Mutations in a nanobody designed against a Paenibacillus nucleotidyltransferase family protein

The binder covered a surface of helices, loops and a short strand near the C-terminus of a nucleotidyltransferase family protein from Paenibacillus. All structures and effects on binding were computed, not measured.

Target sequence: MNEHSLSQSLENCICLLTEACPPETLPWMLGGSCGLVLQGVDIDREPRDIDMYADEAEAGLLHRAWGSWSTDKPEWSVTDRYRSLLSHYRHEQVTAELVGSFTVTTPECRYETVIVEGLWPVGPEYTLGRYIIRLMPLAHELVFNLLREREDRTEAIVRVINREPDQHVEAMRAVWNRCRASSRFAERLCSLCPQVMAGVIPSRIDREAEEE

Starting nanobody: QVQLQESGGGLVQAGGSLRLSCAASGSIFGGSYPGWYRQAPGKEREFVAGIRSDGNTNYADSVKGRFTISRDNAKNTVYLQMNSLKPEDTAVYYCAVLVIRGNEEVKFSGGLRMYWGQGTQVTVSS

The predicted pose of the binder on its target:
Amino acid sequence: MNEHSLSQSLENCICLLTEACPPETLPWMLGGSCGLVLQGVDIDREPRDIDMYADEAEAGLLHRAWGSWSTDKPEWSVTDRYRSLLSHYRHEQVTAELVGSFTVTTPECRYETVIVEGLWPVGPEYTLGRYIIRLMPLAHELVFNLLREREDRTEAIVRVINREPDQHVEAMRAVWNRCRASSRFAERLCSLCPQVMAGVIPSRIDREAEEE
Amino acid sequence: QVQLQESGGGLVQAGGSLRLSCAASGSIFGGSYPGWYRQAPGKEREFVAGIRSDGNTNYADSVKGRFTISRDNAKNTVYLQMNSLKPEDTAVYYCAVLVIRGNEEVKFSGGLRMYWGQGTQVTVSS
Repeated sequence: MNEHSLSQSLENCICLLTEACPPETLPWMLGGSCGLVLQGVDIDREPRDIDMYADEAEAGLLHRAWGSWSTDKPEWSVTDRYRSLLSHYRHEQVTAELVGSFTVTTPECRYETVIVEGLWPVGPEYTLGRYIIRLMPLAHELVFNLLREREDRTEAIVRVINREPDQHVEAMRAVWNRCRASSRFAERLCSLCPQVMAGVIPSRIDREAEEE
Repeated sequence: QVQLQESGGGLVQAGGSLRLSCAASGSIFGGSYPGWYRQAPGKEREFVAGIRSDGNTNYADSVKGRFTISRDNAKNTVYLQMNSLKPEDTAVYYCAVLVIRGNEEVKFSGGLRMYWGQGTQVTVSS
């Protein structure tokens, strides 16, 4: 039937969270393996958990709205590479993680996620049953998986992006505007998604460049 | 400041070959990603081929096996060898280079620039 569908238990959990707090009311976005599958990315293993993303203020409010399913309190998780405000939810056998104010830092790139003013306008809408949710865009997932060195995920995401690259330019611009990256990282991203990056990186036509 | 000048375009019969060259004026620092793009009438500009500083190449599916990109760092020049040309290859071909501007460190997109040449017409007659 549909090659990029989620299990019924995952869909049920996502629908419950959506009904309790619709994303248009209090912005949150679905990411991770669920978001990849719903966008047609082939991954090795079926999703088992739900990953949700929000800005810090919204994460606190969502935690209260989702209190019926909460298993902990929001707590900062800080490592050399990752910084996020995490909280967890459970429905039957399904675990969901809310990732607030997510930042990834490596020697080549610091990437700060911003939902409301950043990724929300460029994240795809997805209809799940009678509910509409918003997905973390593949541009975000590509940069994140590059920075955590998941080559399997990176290759799969790139294949989907490059089928229709122009559709991913605005999302990649939003992600790139939140990156402080080395030239080596930029070269790598350009080699993976050259059509997208040609639309993202500012260009100069020879006549315009001569004026300066 | 980088300026790019393409050469080698022209009219050729289907099945023929052309070699495009792109010479950079000014200073190109290492870490640049030179490549070729093309734009046919009424179509969006599309990626053709690119070559990384370590020599690794990437090609659009439509040109794999027919086109070869190469780079001569000493001459600040990038080449595109186009064999087995088809009418569908008719387009303006642009050289493009990703360059870090000046001596500044890379930061939120502002330190990076794509430089484009003026383009060279390639016309493949049937």

Residues were numbered sequentially along each chain, so numbers above 126 always belong to the target. Initially, binder Tyr33, Arg52, Ser53 and Asn58 met the target helix bearing Glu187, Cys190 and Ser191. The framework covered Pro194, Gln195 and Ala198, while the CDR3 loop reached the stretches from Trp176 to Ser183 and Ile201 to Arg204. Each design was made from, and compared with, the best so far, termed the parent.

L98Y+V106Y+K107L+S109V left predicted binding about the same. Binder Tyr98 and Leu107 gained hydrogen bonds to the backbones of Glu187 and Ala181, respectively, and Val109 packed against Trp176 and Asn177. Losing the Val106 contact with Ser183 and the salt bridge from binder Glu105 to Arg180 may have offset these gains.

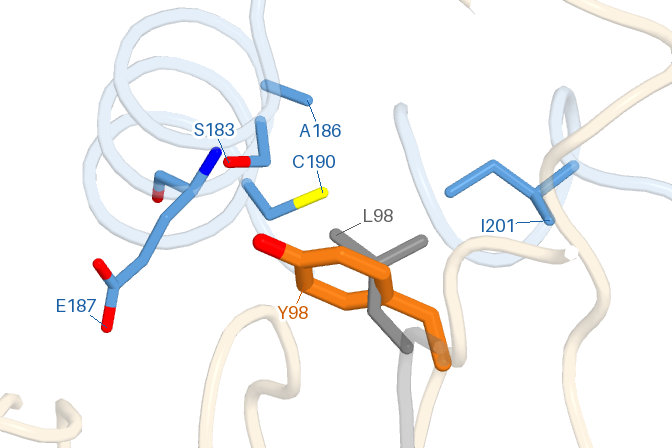
L98Y near target Glu187, Cys190 and Ile201, with the old side chain gray, the new one orange and target residues blue. Here and below, any dashes link polar atoms that lie close in one sampled model; the text follows the consensus of the predictions, so the two can differ.

N58H+L98G+V106A+Y115P was predicted to weaken binding greatly. In the parent, Asn58 hydrogen-bonded to the Ser191 backbone, Leu98 lay against Cys190 and Ile201, and Val106 met Ser183. The variant could not be placed reliably, so lost packing or a CDR3 disturbed by glycine and proline remained only possible explanations.

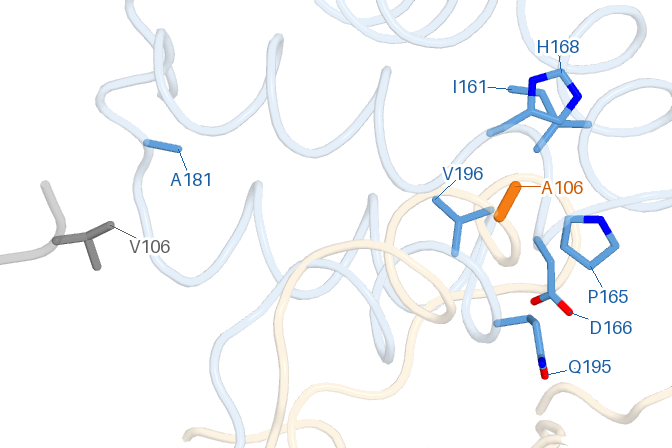
V106A, with the variant laid onto the parent's pose and target Ala181, Gln195 and Val196 drawn.

R52A+K107L was predicted to strengthen binding and became the parent. Binder Ala52 gave up the arginine's packing against Ser191, Leu107 only grazed the strand around Arg180, and the Glu105 salt bridge disappeared. These contacts did not explain the gain, although removing a positive charge near Arg180 may have helped.

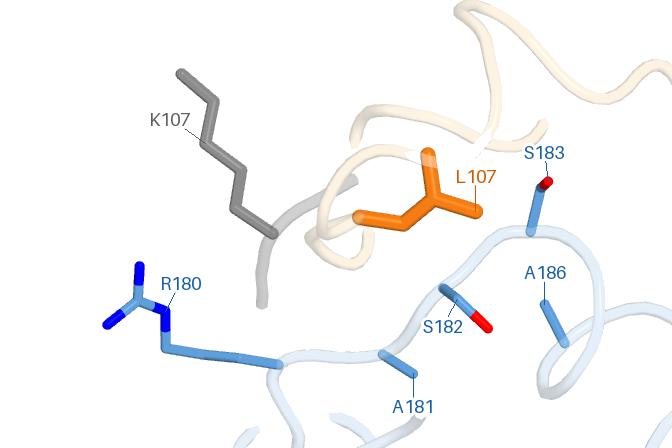
K107L beside target Arg180, Ala181 and Ser182.

Predicted binding weakened sharply with Y33V+S53N+L107V+L112I, and no dependable pose emerged. The parent's Tyr33 had contacted Ser191, and its Ser53 had hydrogen-bonded to Glu187. Disruption at this helix was plausible, but no single mutation could be blamed.

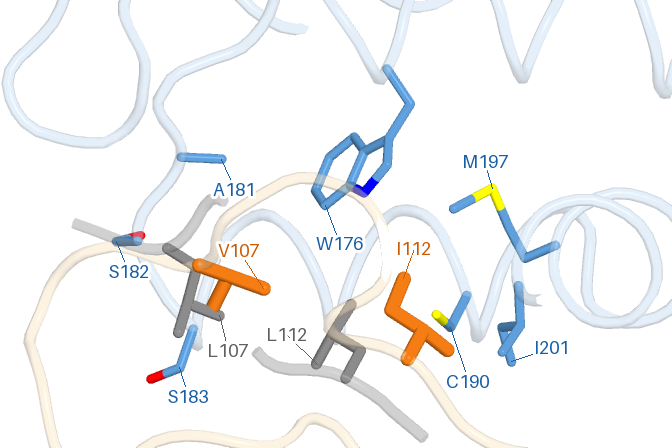
L112I and L107V with target Trp176, Ala181 and Ile201.

F108I+L112I made no appreciable difference to predicted binding. Binder Ile108 lost the phenylalanine's contact with Arg180, while Ile112 kept Trp176 and Ile201 but not Ala186. The ring at binder position 108 therefore seemed dispensable here.

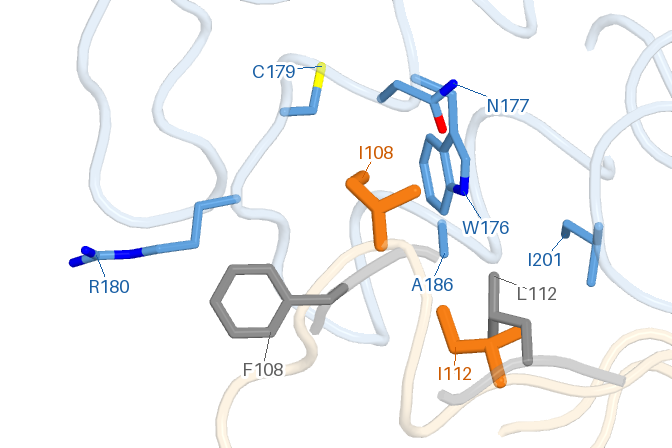
L112I and F108I near target Trp176, Arg180 and Ile201.

The charge reversal R113E was essentially neutral for predicted binding. Binder Glu113 lay against Arg204 and Arg207 instead of Pro202, and Phe108 lost Arg180. Any attraction to the target arginines apparently brought no net benefit.

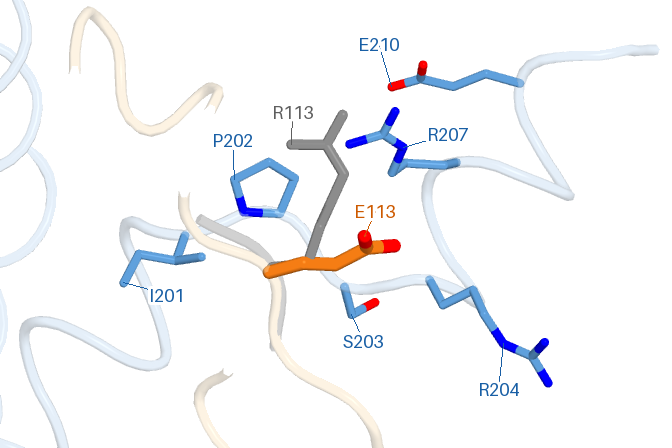
R113E near target Pro202, Arg204 and Arg207.

With L112V+R113E, predicted binding again matched the parent's. Binder Glu113 formed a salt bridge with Arg207, while the shorter Val112 retained Ile201 but lost Trp176 and Ala186. The new ion pair, perhaps too exposed to contribute much, did not improve the design.

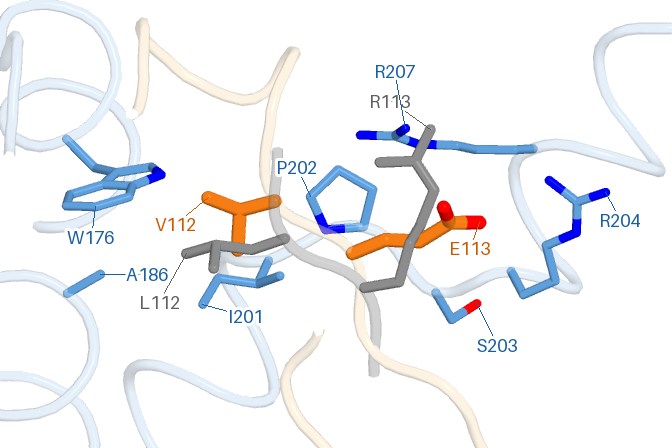
R113E and L112V with target Ile201, Arg204 and Arg207.

R113K also left predicted binding largely unchanged. Binder Lys113 kept the positive charge and contacted Arg204 in place of Pro202. Together with the glutamate designs, this suggested little charge preference at that position.

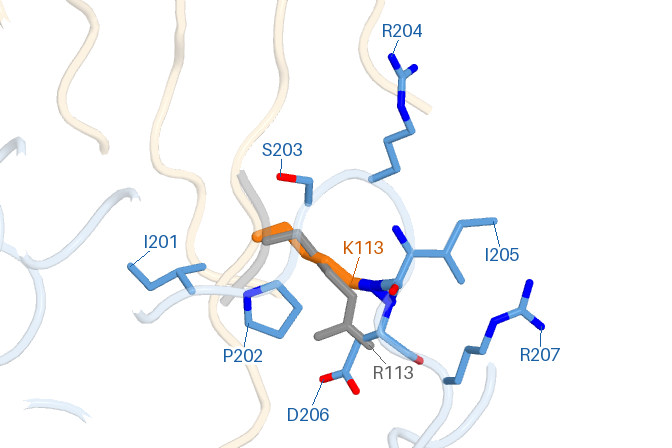
R113K beside target Pro202, Ser203 and Arg204.

Y115H strengthened predicted binding and was carried forward. Binder Tyr115 and its replacement both rested against Arg204. The gain belonged to this mutation alone, and the smaller ring may have fitted better there, but the unchanged contact offered no clear reason.

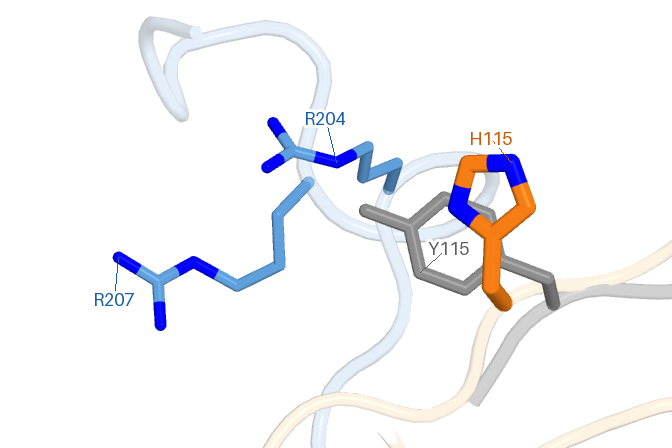
Y115H with target Arg204 and Arg207.

Y33L+N58Q was predicted to weaken binding. Binder Leu33 still covered Cys190 and Ser191, but Gln58 exchanged the asparagine's hydrogen bond to Ser191 for contact with Pro194, and Ser53 lost its backbone hydrogen bond to Glu187. Poorer polar anchoring to the helix may have been responsible.

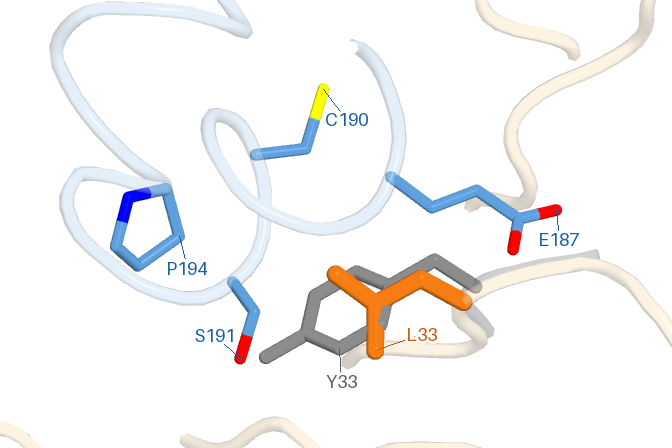
Y33L near target Glu187, Cys190 and Ser191.

S32I+L107Y was predicted to strengthen binding, making it the next parent. Binder Ile32 packed against Ser183 and Glu187, where serine had only brushed Glu187. Tyr107 moved onto Arg180, giving up the leucine's backbone hydrogen bond with Ala181 and its contacts with Ser182 and Ser183. The larger side chains may have buried more surface, though their contributions were not separated.

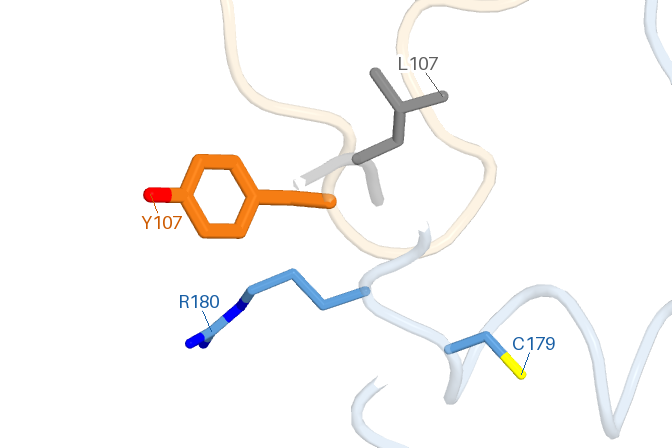
L107Y near target Cys179 and Arg180, with the old binder laid onto the new pose.

L112V+R113K had little effect on predicted binding. Binder Val112 settled against Ile201, which leucine had only skimmed, and Trp116 gained a backbone hydrogen bond with Arg204. Possibly cancelling this, Lys113 lost the arginine's packing along Pro202 to Arg204 and placed its charge near that of Arg204.

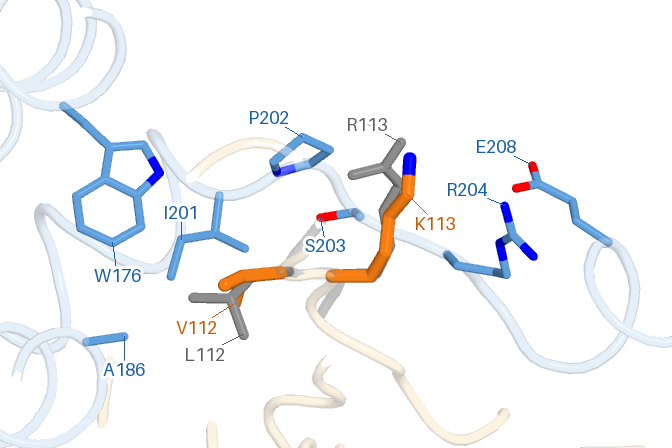
R113K and L112V near target Ile201, Pro202 and Arg204.

Predicted binding held steady with S53T. Like serine, binder Thr53 hydrogen-bonded to Glu187 through both backbone and side chain. The shared hydroxyl probably accounted for the tolerance, and a new salt bridge from binder Arg101 to Glu208 brought no evident advantage.

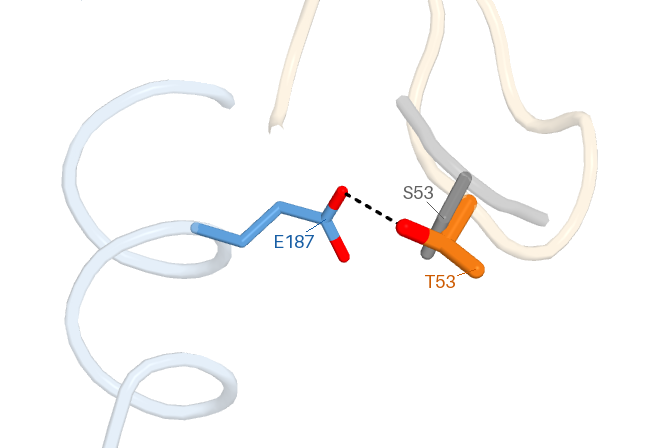
S53T beside target Glu187.

Y33R+R101K weakened predicted binding. Binder Arg33 kept Cys190 and Ser191, even hydrogen-bonding to the latter, but lost the tyrosine's packing against Glu187 despite its complementary charge. Binder residue 101 stayed peripheral, so loss of the aromatic ring seemed the likelier cause.

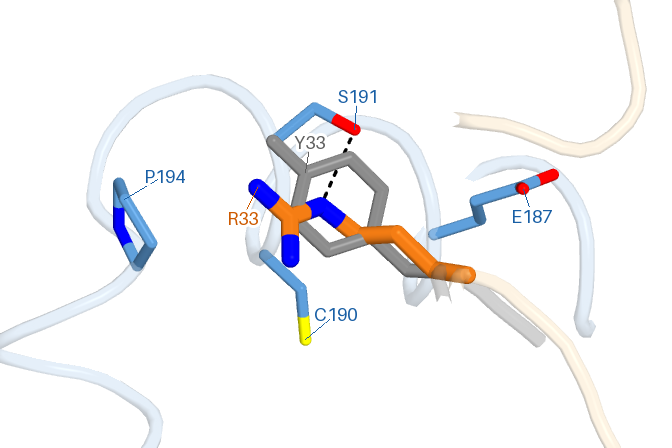
Y33R with target Glu187, Cys190 and Ser191.

G30R+Y33W+V106L+F108S was predicted to strengthen binding and replaced the parent. Binder Trp33 kept the tyrosine's helix contacts and added a backbone hydrogen bond to Glu187. Where valine had scarcely reached the target, Leu106 packed against target Glu108, Arg180, Ala181 and Ser182 and made a backbone hydrogen bond to Arg180. Binder Ser108 lost the phenylalanine's contact with Asn177, and Arg30 made no lasting contact. Trp33 and Leu106 were thus plausible contributors, though neither was isolated.

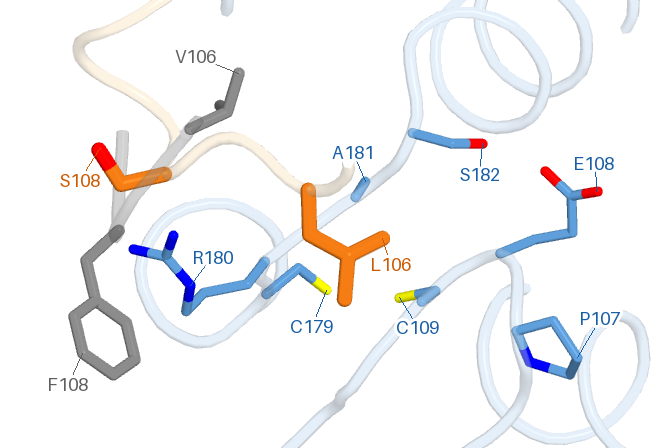
V106L and F108S near target Glu108, Arg180 and Ala181, with the old binder laid onto the new pose.

R101F+E105P+L112V+R113Y produced no clear change in predicted binding. Binder Phe101 reached Ala209, Val112 met Trp176 and Ile201, and Tyr113 contacted Arg204 instead of Pro202, while Pro105 remained marginal. Extra packing at these positions appeared to offer little.

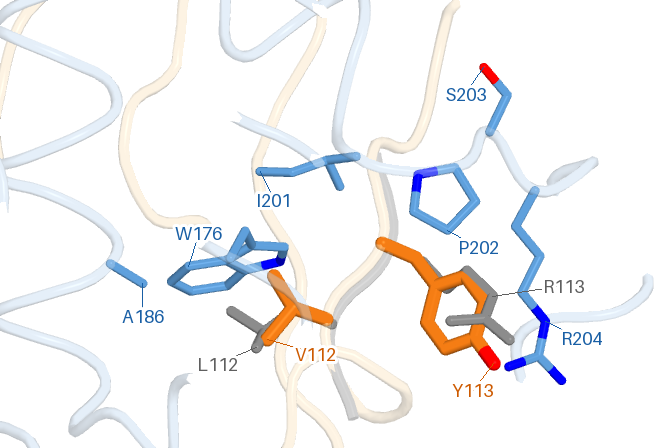
R113Y and L112V with target Trp176, Ile201 and Arg204.

W33L+L106V was predicted to weaken binding severely. Binder Leu33 kept Cys190 and Ser191 but lost both packing and hydrogen bonding to Glu187. Val106 retained only packing against Arg180, without the hydrogen bond. This supported the value of the larger residue at one or both positions.

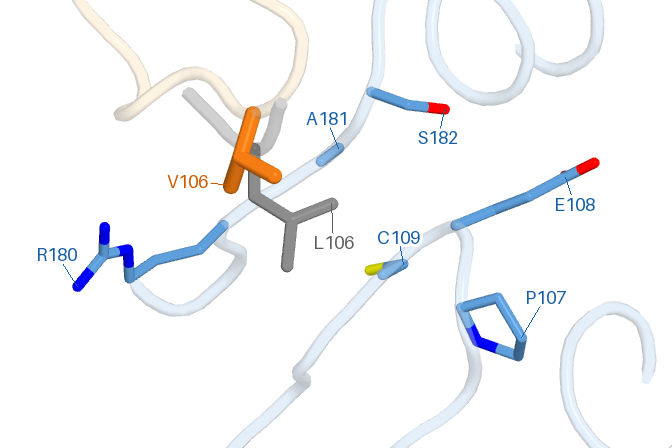
L106V near target Glu108, Arg180 and Ser182.

After S53L+L106F+Y107E+S109D, predicted binding was far weaker. Binder Leu53, lacking a hydroxyl, lost the side-chain hydrogen bond to Glu187, and Phe106 kept only packing against Arg180. Asp109 lost the serine's contact with Trp176 and hydrogen bond to Asn177, whereas Glu107 preserved the backbone pairing with Ala181. Several losses may have added up.

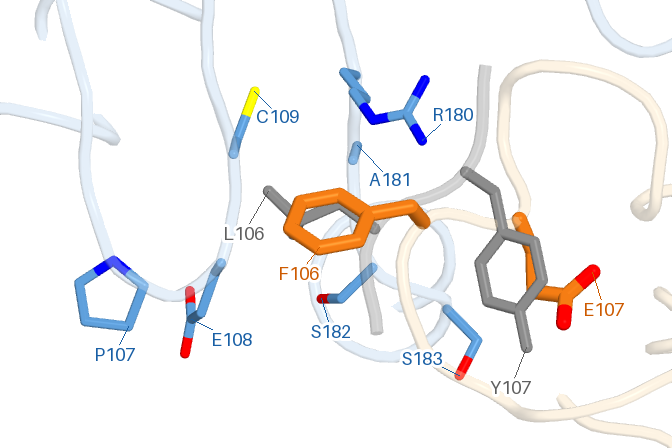
L106F and Y107E with target Glu108, Arg180 and Ala181.

The best design overall carried G30R+S32I+Y33W+R52A+V106L+K107Y+F108S+Y115H and was predicted to bind far more strongly than the starting nanobody.

Final sequence: QVQLQESGGGLVQAGGSLRLSCAASGSIFRGIWPGWYRQAPGKEREFVAGIASDGNTNYADSVKGRFTISRDNAKNTVYLQMNSLKPEDTAVYYCAVLVIRGNEELYSSGGLRMHWGQGTQVTVSS

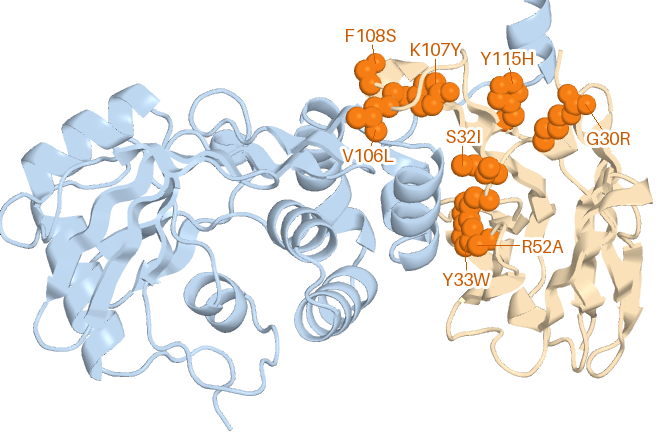
The final complex, with the target pale blue, the binder pale orange and side chains that differ from the start as orange spheres.

Overall, the predictions favored a binder that covered the target helix from Ser183 to Ser191 with an aromatic residue at position 33, a small hydroxyl side chain at 53 and the original Asn58. Binder Ile32, Trp33 and Ala52 suited this patch, although each arrived with other mutations. Along the target strand around Arg180, the favored arrangement combined binder Leu106, an uncharged residue 107 pairing through its backbone with Ala181, and Ser109 beside Asn177. Histidine was preferred to tyrosine at binder position 115, next to Arg204. Binder Leu98 and Met114 covered Ile201, and the unmutated framework held Pro194, Gln195 and Ala198.

The predictions disfavored designs with valine, leucine or arginine at binder position 33, asparagine or leucine at 53, replacements of Asn58, or glycine at 98 with proline at 115, all tested only in combinations. Varying hydrophobic size at binder position 112 or charge at 113 offered no predicted gain.